# Designing a minibinder for a TlpA family protein disulfide reductase

Target, from a candidate division WOR-3 bacterium: MIKMLILLTLALLDAKEIKTLNRGIIDMDTIWGRRPVYVSFWAIWCSNCVKELDEINKIKDSLNIVVLAINEDGQRKLSRVNAFIKTKKWDFPVVMDFDQSLMKSYGVSALPTSFLYSKEKKLLRRFTGFSTKDKELLKKLLEED

Starting binder: GREEDEIENFLEALRDHELFRELLREGRRARSREAAERAIFRLLRAYFDDSFNDEEDRADGRAIARGFYERYLA

Predicted structure:
């Protein structure tokens, strides 16, 4: 299981382009080396995930982070996911994990789970849940980066 | 379960969305619950037309419209 996490984590970190539901294709070469990346696993049914992403959306620009919101609702829910994100005013890309292979490779067994990467692709922190304390920790980790 | 949580989270998202006032207005103008739900569903489909094309997606839209009525109009 850890071996699959390493392989997909490397592929995502090495990907030049990422297809999104709402922001077209993102050129990751314009991001790495310049901005930290916050990878957040979520689903529509996960109220705590939605709350986390609402809060992240409010602070992402002040923290200069790129958010990648990885949806885990599955292929059959694609239309519902599209409708849901159209109702949200989130200013970050949503990536569809159609077969949940990213969730498995990252070792995510519960939602919400999020990962903060430095601009140098170094994993700084895994968050399980997202409290007010986690927001302060996020700021601290980015200052030390 | 998850289906109920999906609908609840969608309804909460709609409350903060610009479409909310029109959904309320059209729902309130209807002469019956059935007519209100149909009006709400029609507006949801118009806004999300590319998302509600097959039978399962239309059933989802009707469930959201029913929930909207129950939460905001009943």
């Amino acid at each position: 299981m850890i071996k699959m996490l390493i392989l997909l984590t490397l592929a995502l970190l090495d990907a030049k382009e990422i297809k999104t539901l709402n922001r077209g294709i993102i050129d990751m070469d314009t991001i790495w080396g310049r901005r930290p990346v916050y990878v957040s696993f979520w689903a529509i049914w996960c109220s705590n995930c939605v709350k986390e992403l609402d809060e992240i959306n409010k602070i992402k620009d002040s923290l200069n982070i790129v958010v990648l919101a990885i949806n885990e609702d599955g292929q059959r829910k694609l239309s519902r996911v599209n409708a849901f994100i159209k109702t949200k005013k989130w200013d970050f890309p949503v990536v569809m994990d159609f077969d949940q292979s990213l969730m498995k490779s990252y070792g995510v067994s519960a939602l919400p789970t999020s990962f903060l990467y430095s601009k140098e692709k170094k994993l700084l922190r895994r968050f399980t849940g997202f409290s007010t304390k986690d927001k302060e920790l996020l700021k601290k980790l980015l200052e030390e980066d | 379960g998850r289906e109920e949580d999906e609908i609840e989270n969608f309804l909460e998202a709609l409350r903060d969305h610009e479409l909310f006032r029109e959904l309320l207005r059209e729902g309130r103008r209807a002469r019956s619950r059935e007519a209100a739900e149909r009006a709400i569903f029609r507006l949801l489909r118009a806004y999300f037309d590319d998302s509600f094309n097959d039978e399962e997606d239309r059933a989802d839209g009707r469930a959201i419209a029913r929930g909207f009525y129950e939460r905001y109009l009943a």

However plausible they seem, all structures and binding effects here are computed predictions, not measurements.

## D5E and F48M

The parent sequence, meaning the best design so far, is initially the starting binder. Its D5 rests against target W45, and its loop residue F48 against target A83, K86 and T87. What do a longer acid and a flexible methionine do?

Prediction: Binding is essentially unchanged, and the parent sequence stays. E5 still meets W45, while M48 keeps A83 and T87 but loses K86. Preserving charge and hydrophobic bulk probably makes these mutations tolerable.

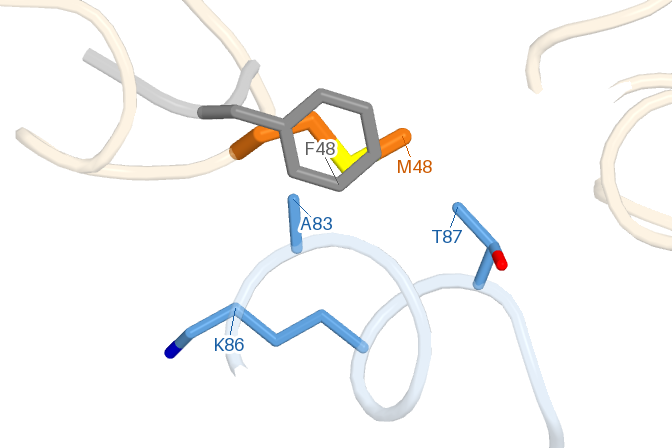
F48M beside target A83, K86 and T87, with the old side chain gray, the new one orange and target residues blue. Each close-up shows one of several predicted models, with close polar atoms joined by dashes; the discussion ignores those that don't recur across predictions.

## F10Y and E56P

Binder F10, in helix 1, lies against target A83, F84 and T87. E56, in helix 4, has no steady partner. How do an added hydroxyl and a proline fare?

Prediction: The design ranks lower. Y10 trades T87 for R80, and binder S51 loses its packing against target S79. P56 finds no partner either, but may strain its helix.

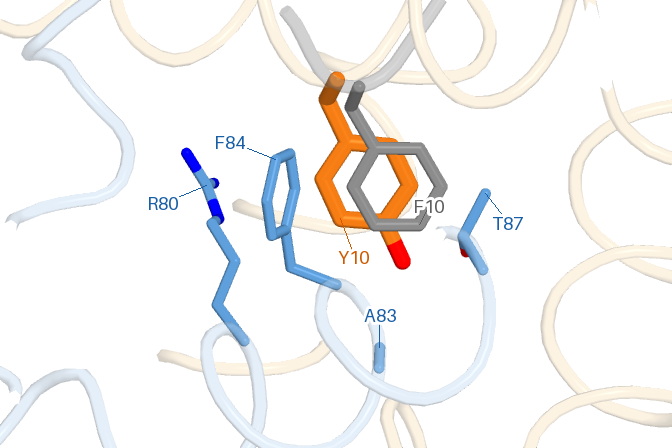
F10Y with target R80, A83, F84 and T87.

## R2E and N9Y

In helix 1, binder R2 leans on target W45, while N9 hydrogen-bonds to target S47 and the I44 backbone. What follows a charge reversal and a new ring?

Prediction: The effect is strongly negative, with no reliable placement of the binder. Tyrosine may be too large to reproduce asparagine's hydrogen bonds, though R2E could contribute.

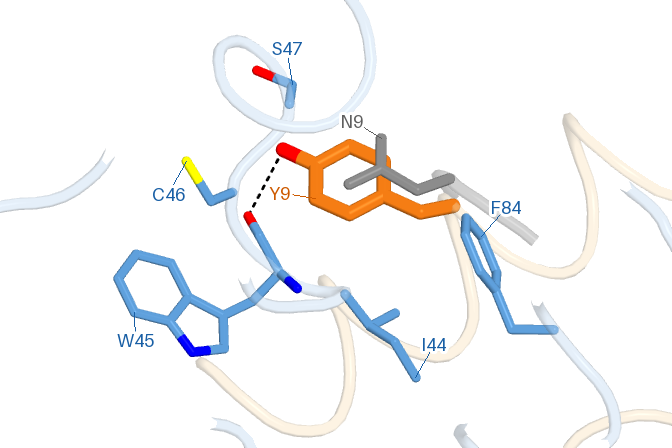
N9Y near target I44, W45 and S47.

## E3W and F10K

Binder E3, in helix 1, forms salt bridges with target K77 and R80, and F10 covers the patch around target F84. What if the acid becomes aromatic and the aromatic becomes basic?

Prediction: This design ranks far lower, and its pose is uncertain. Tryptophan cannot form salt bridges, and lysine's charge probably suits the largely nonpolar patch poorly.

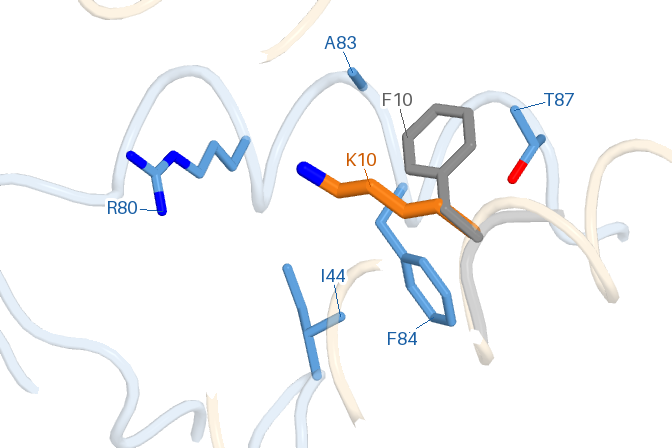
F10K overlaid on the parent pose, with target A83, F84 and T87.

## F10Y and H17F

Binder F10 and loop residue H17 both touch target T87. How do tyrosine and phenylalanine compare here?

Prediction: Binding is reduced. F17 keeps T87, while Y10 leaves it, reaches target I44 and hydrogen-bonds to the R80 backbone. Binder E6 loses its salt bridge to R80. Both F10Y designs rank lower, suggesting an unwelcome hydroxyl, although neither isolates it.

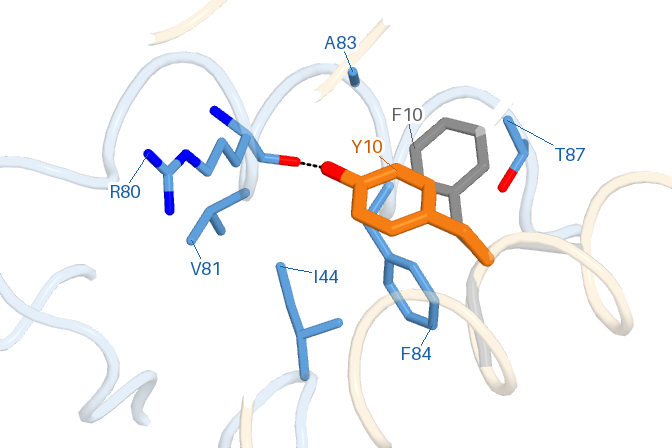
F10Y among target I44, R80, A83, F84 and T87.

## E3L and A13R

Binder E3 pairs with target K77 and R80, while A13, further along helix 1, only grazes target F84, T87 and K88. What do leucine and arginine bring?

Prediction: A large negative effect, and no dependable pose. Leucine cannot pair with a charge, and arginine may crowd the surface or repel K88.

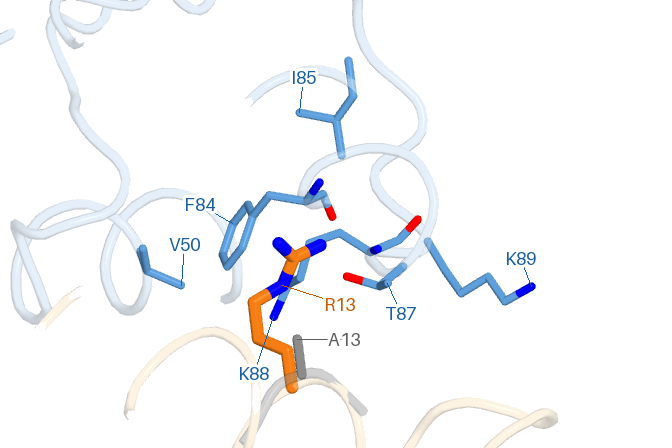
A13R overlaid on the parent pose, near target F84, T87 and K88.

## E3V and E18I

Besides E3's links to target K77 and R80, the binder has a salt bridge from loop residue E18 to target K89. What happens when both acids turn hydrophobic?

Prediction: The design ranks much lower, with no trustworthy binding arrangement. Losing charge complementarity with this basic surface is the likely cause, though each mutation's share is unknown.

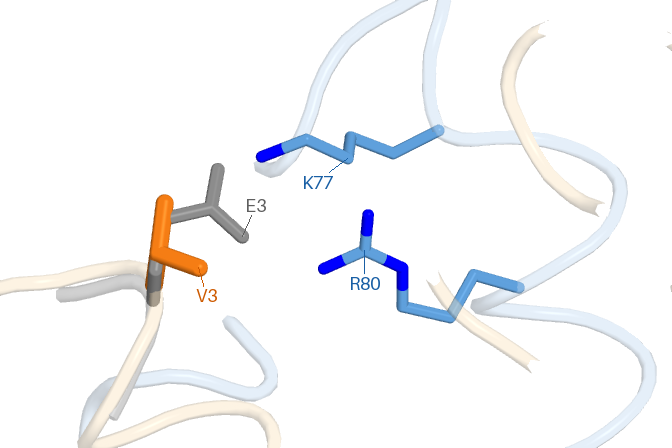
E3V opposite target K77 and R80.

## F10D and A13I

Binder F10 and A13, a helical turn apart, both face target F84 and T87. What if the first shrinks to an acid while the second grows?

Prediction: Binding is greatly reduced, and the binder's position is unresolved. Aspartate probably leaves the hydrophobic patch poorly covered, and branched isoleucine may not fit next door.

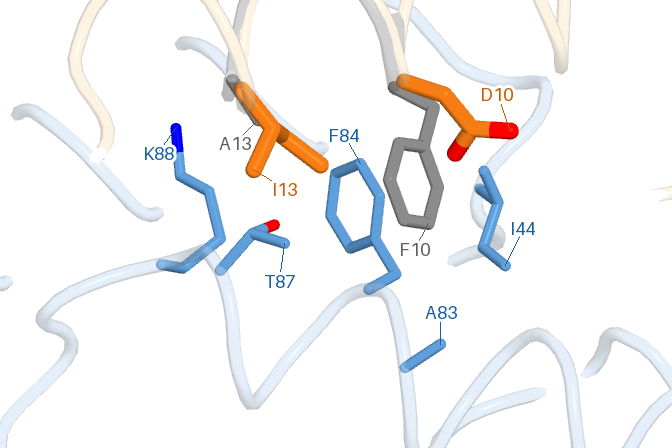
F10D and A13I overlaid on the parent pose, with target A83, F84, T87 and K88.

## E6D and A13D

Binder E6, in helix 1, touches target I44 and W45 and forms salt bridges with K77 and R80, close to the like-charged D73. A13 skims target F84. How does aspartate do at both positions?

Prediction: It ranks far lower, without a credible pose. D6 keeps the charge with less reach, and D13 would put a charge beside an aromatic ring. Aspartate is also a poor helix former, which may add to the cost.

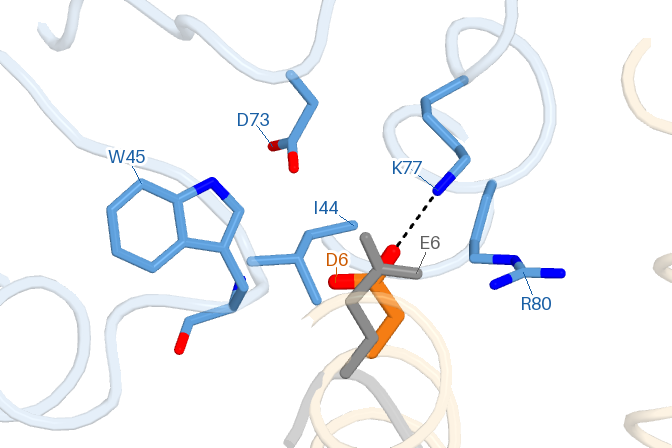
E6D with target I44, W45, D73, K77 and R80.

## L14T and F48V

Binder L14, in helix 1, brushes target T87, and F48 spans target A83, K86 and T87. What is the effect of smaller, branched side chains?

Prediction: The effect is negative. T14 still brushes T87, but V48 no longer reaches it, and binder A13 settles against target K88. Valine may offer too little surface where methionine seemed sufficient, or threonine may weaken the helix.

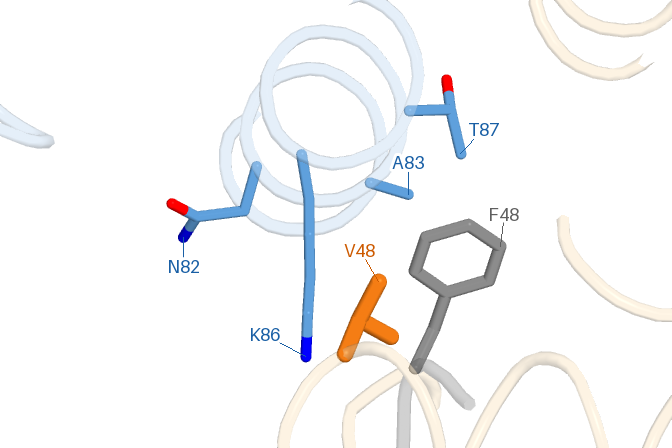
F48V beside target A83, K86 and T87.

## A13L and Y47F

Binder A13 lightly touches target F84, T87 and K88, while Y47, in helix 3, has no lasting target contact. What comes of making both more hydrophobic?

Prediction: Binding is sharply reduced, and no pose is well supported. Every design enlarging A13 has fallen far, suggesting limited room, although each carries another mutation.

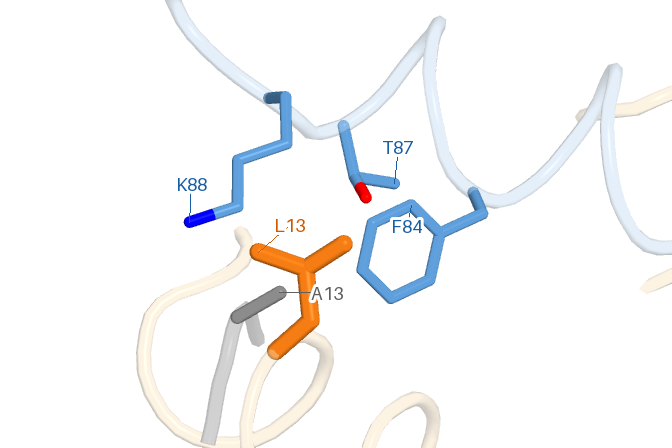
A13L facing target F84, T87 and K88.

## E3D and S51R

Binder E3 reaches target K77 and R80. Loop residue S51 nestles against target S79, hydrogen-bonding through its own backbone. How do a shorter acid and a long base perform?

Prediction: They rank far lower, leaving the complex poorly defined. Aspartate may fall short of its partners, and arginine may crowd the loop's close approach.

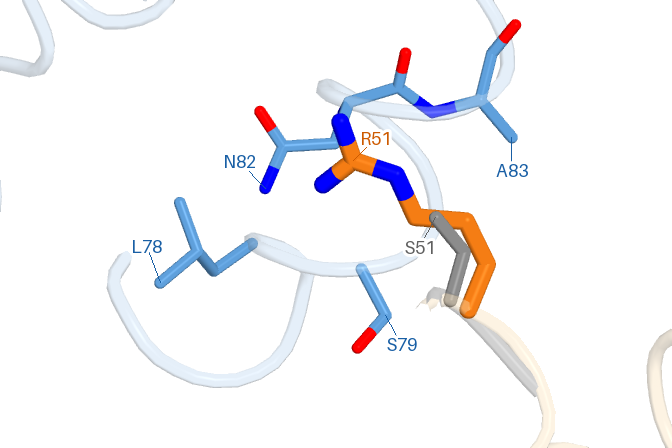
S51R overlaid on the parent pose, near target S79, N82 and A83.

## R2Y and F52L

Binder R2 lies against target W45, and loop residue F52 just reaches target A83. What happens if one gains a ring and the other loses one?

Prediction: The design ranks lower. Y2 only skims W45, and L52 has no steady contact. Arginine's flexible, cationic side chain may suit the tryptophan better, though the loss at position 52 could matter too.

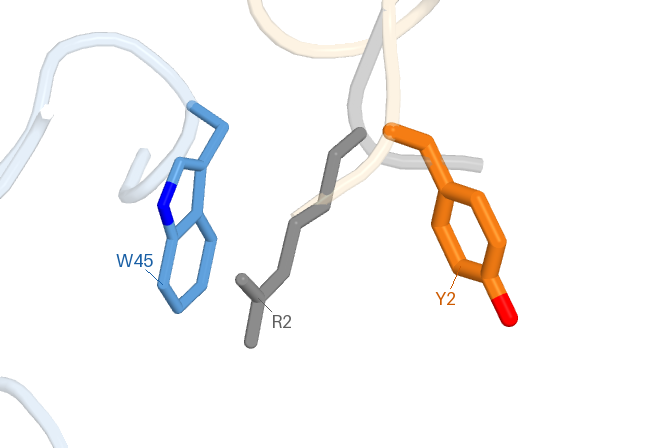
R2Y next to target W45.

## N9D and S51D

Binder N9 hydrogen-bonds to target S47 and the I44 backbone, and S51 to target S79. What does a negative charge do at each?

Prediction: The effect is strongly negative, with the pose in doubt. Aspartate has asparagine's shape but cannot donate a hydrogen bond to a backbone carbonyl. D51 may also be costly to shield from water.

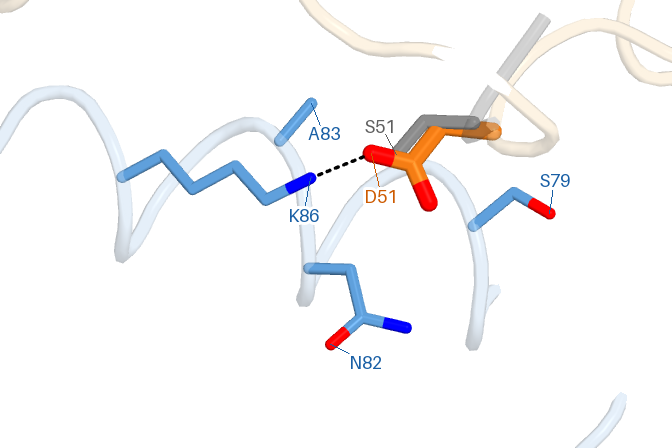
S51D near target S79, N82, A83 and K86.

## G1S and E8R

Neither G1, at the binder's tip, nor E8, in helix 1, has a steady target contact. What do a serine and a charge reversal change?

Prediction: Binding is improved, and this becomes the parent sequence. S1 remains free, R8 grazes target S47, and binder F10 gains target R80. These contacts hardly explain the gain; R8 might stabilize the acid-rich helix.

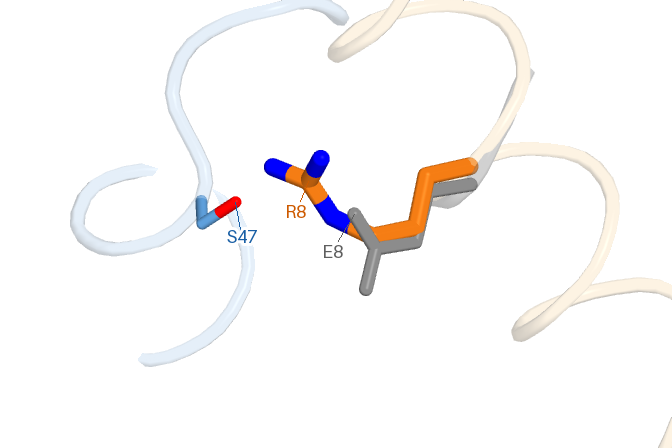
E8R near target S47.

## N9Y and F48L

In the new parent sequence, N9 hydrogen-bonds to target S47 and the backbone of I44 and W45, while F48 touches target A83 and K86. How do tyrosine and leucine fare?

Prediction: The design ranks far lower and has no convincing pose. Every design replacing N9 has done so, pointing to its compact amide as important, though F48L may contribute.

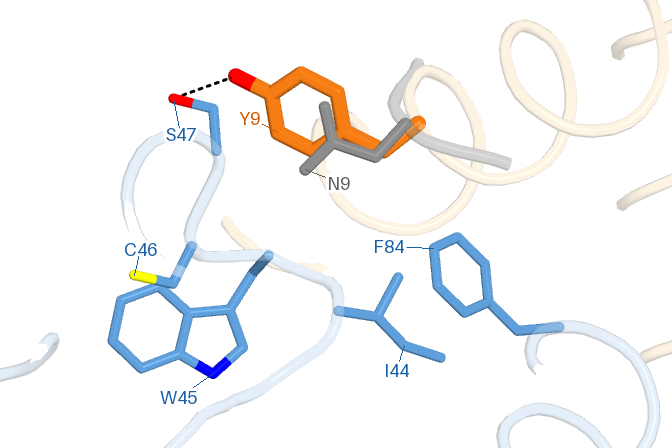
N9Y with target I44, W45 and S47.

## E6S and I64L

Binder E6 touches target I44 and W45 and pairs with K77 and R80, near D73. I64, in helix 4, makes glancing contact with target R80. What follows from a small neutral residue and an isomer swap?

Prediction: This design ranks higher and becomes the parent sequence. S6 gives up the salt bridges but keeps W45 and hydrogen-bonds to R80; L64 still only grazes R80. Binder A13 now meets target F84, and S51 hydrogen-bonds to the target's S79 backbone. Removing a charge near D73, which E6D retained, may relieve repulsion, though I64L could share the credit.

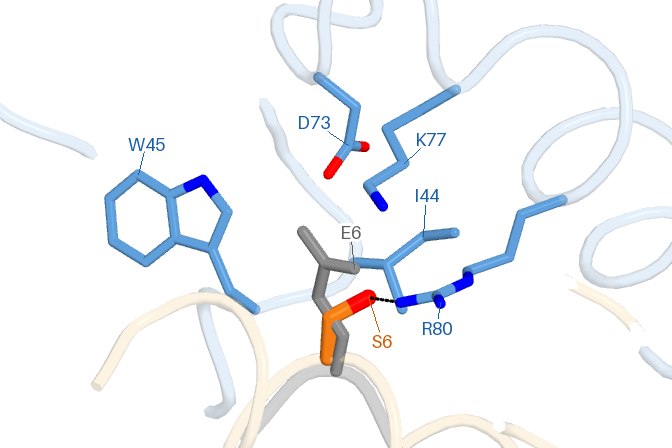
E6S among target I44, W45, D73, K77 and R80.

## What this target wants from a binder

The best design carries G1S, E6S, E8R and I64L. It ranks far higher than the start, with a confidently predicted interface.

Final binder: SREEDSIRNFLEALRDHELFRELLREGRRARSREAAERAIFRLLRAYFDDSFNDEEDRADGRALARGFYERYLA

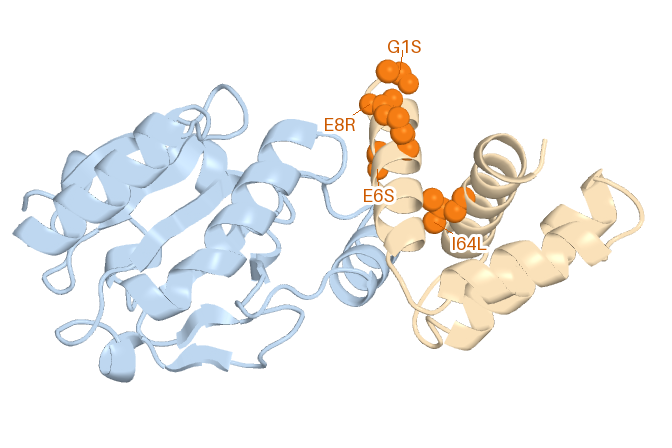
The final complex, with the target pale blue, the binder pale orange and mutated side chains as orange spheres.

Since mutations come in pairs, lessons about single positions are inferences. Along binder helix 1, the predictions favor arginine at 2 against target W45, glutamate at 3 for K77 and R80, and a small neutral residue at 6 near D73. They favor asparagine at 9 for the I44 backbone and S47, with phenylalanine at 10 and alanine at 13 against F84.

In the binder's loop, they favor a sizeable hydrophobic residue at 48 over target A83, K86 and T87, and serine at 51 against S79. Helix 4 completes the modelled interface with E56 pairing with target R76, D57 hydrogen-bonding to S79 and D60 pairing with R80, although D57 and D60 are never varied.

The predictions disfavor shortening or neutralizing binder E3, replacing N9, adding polarity at 10, and introducing bulk or charge at 13 or 51.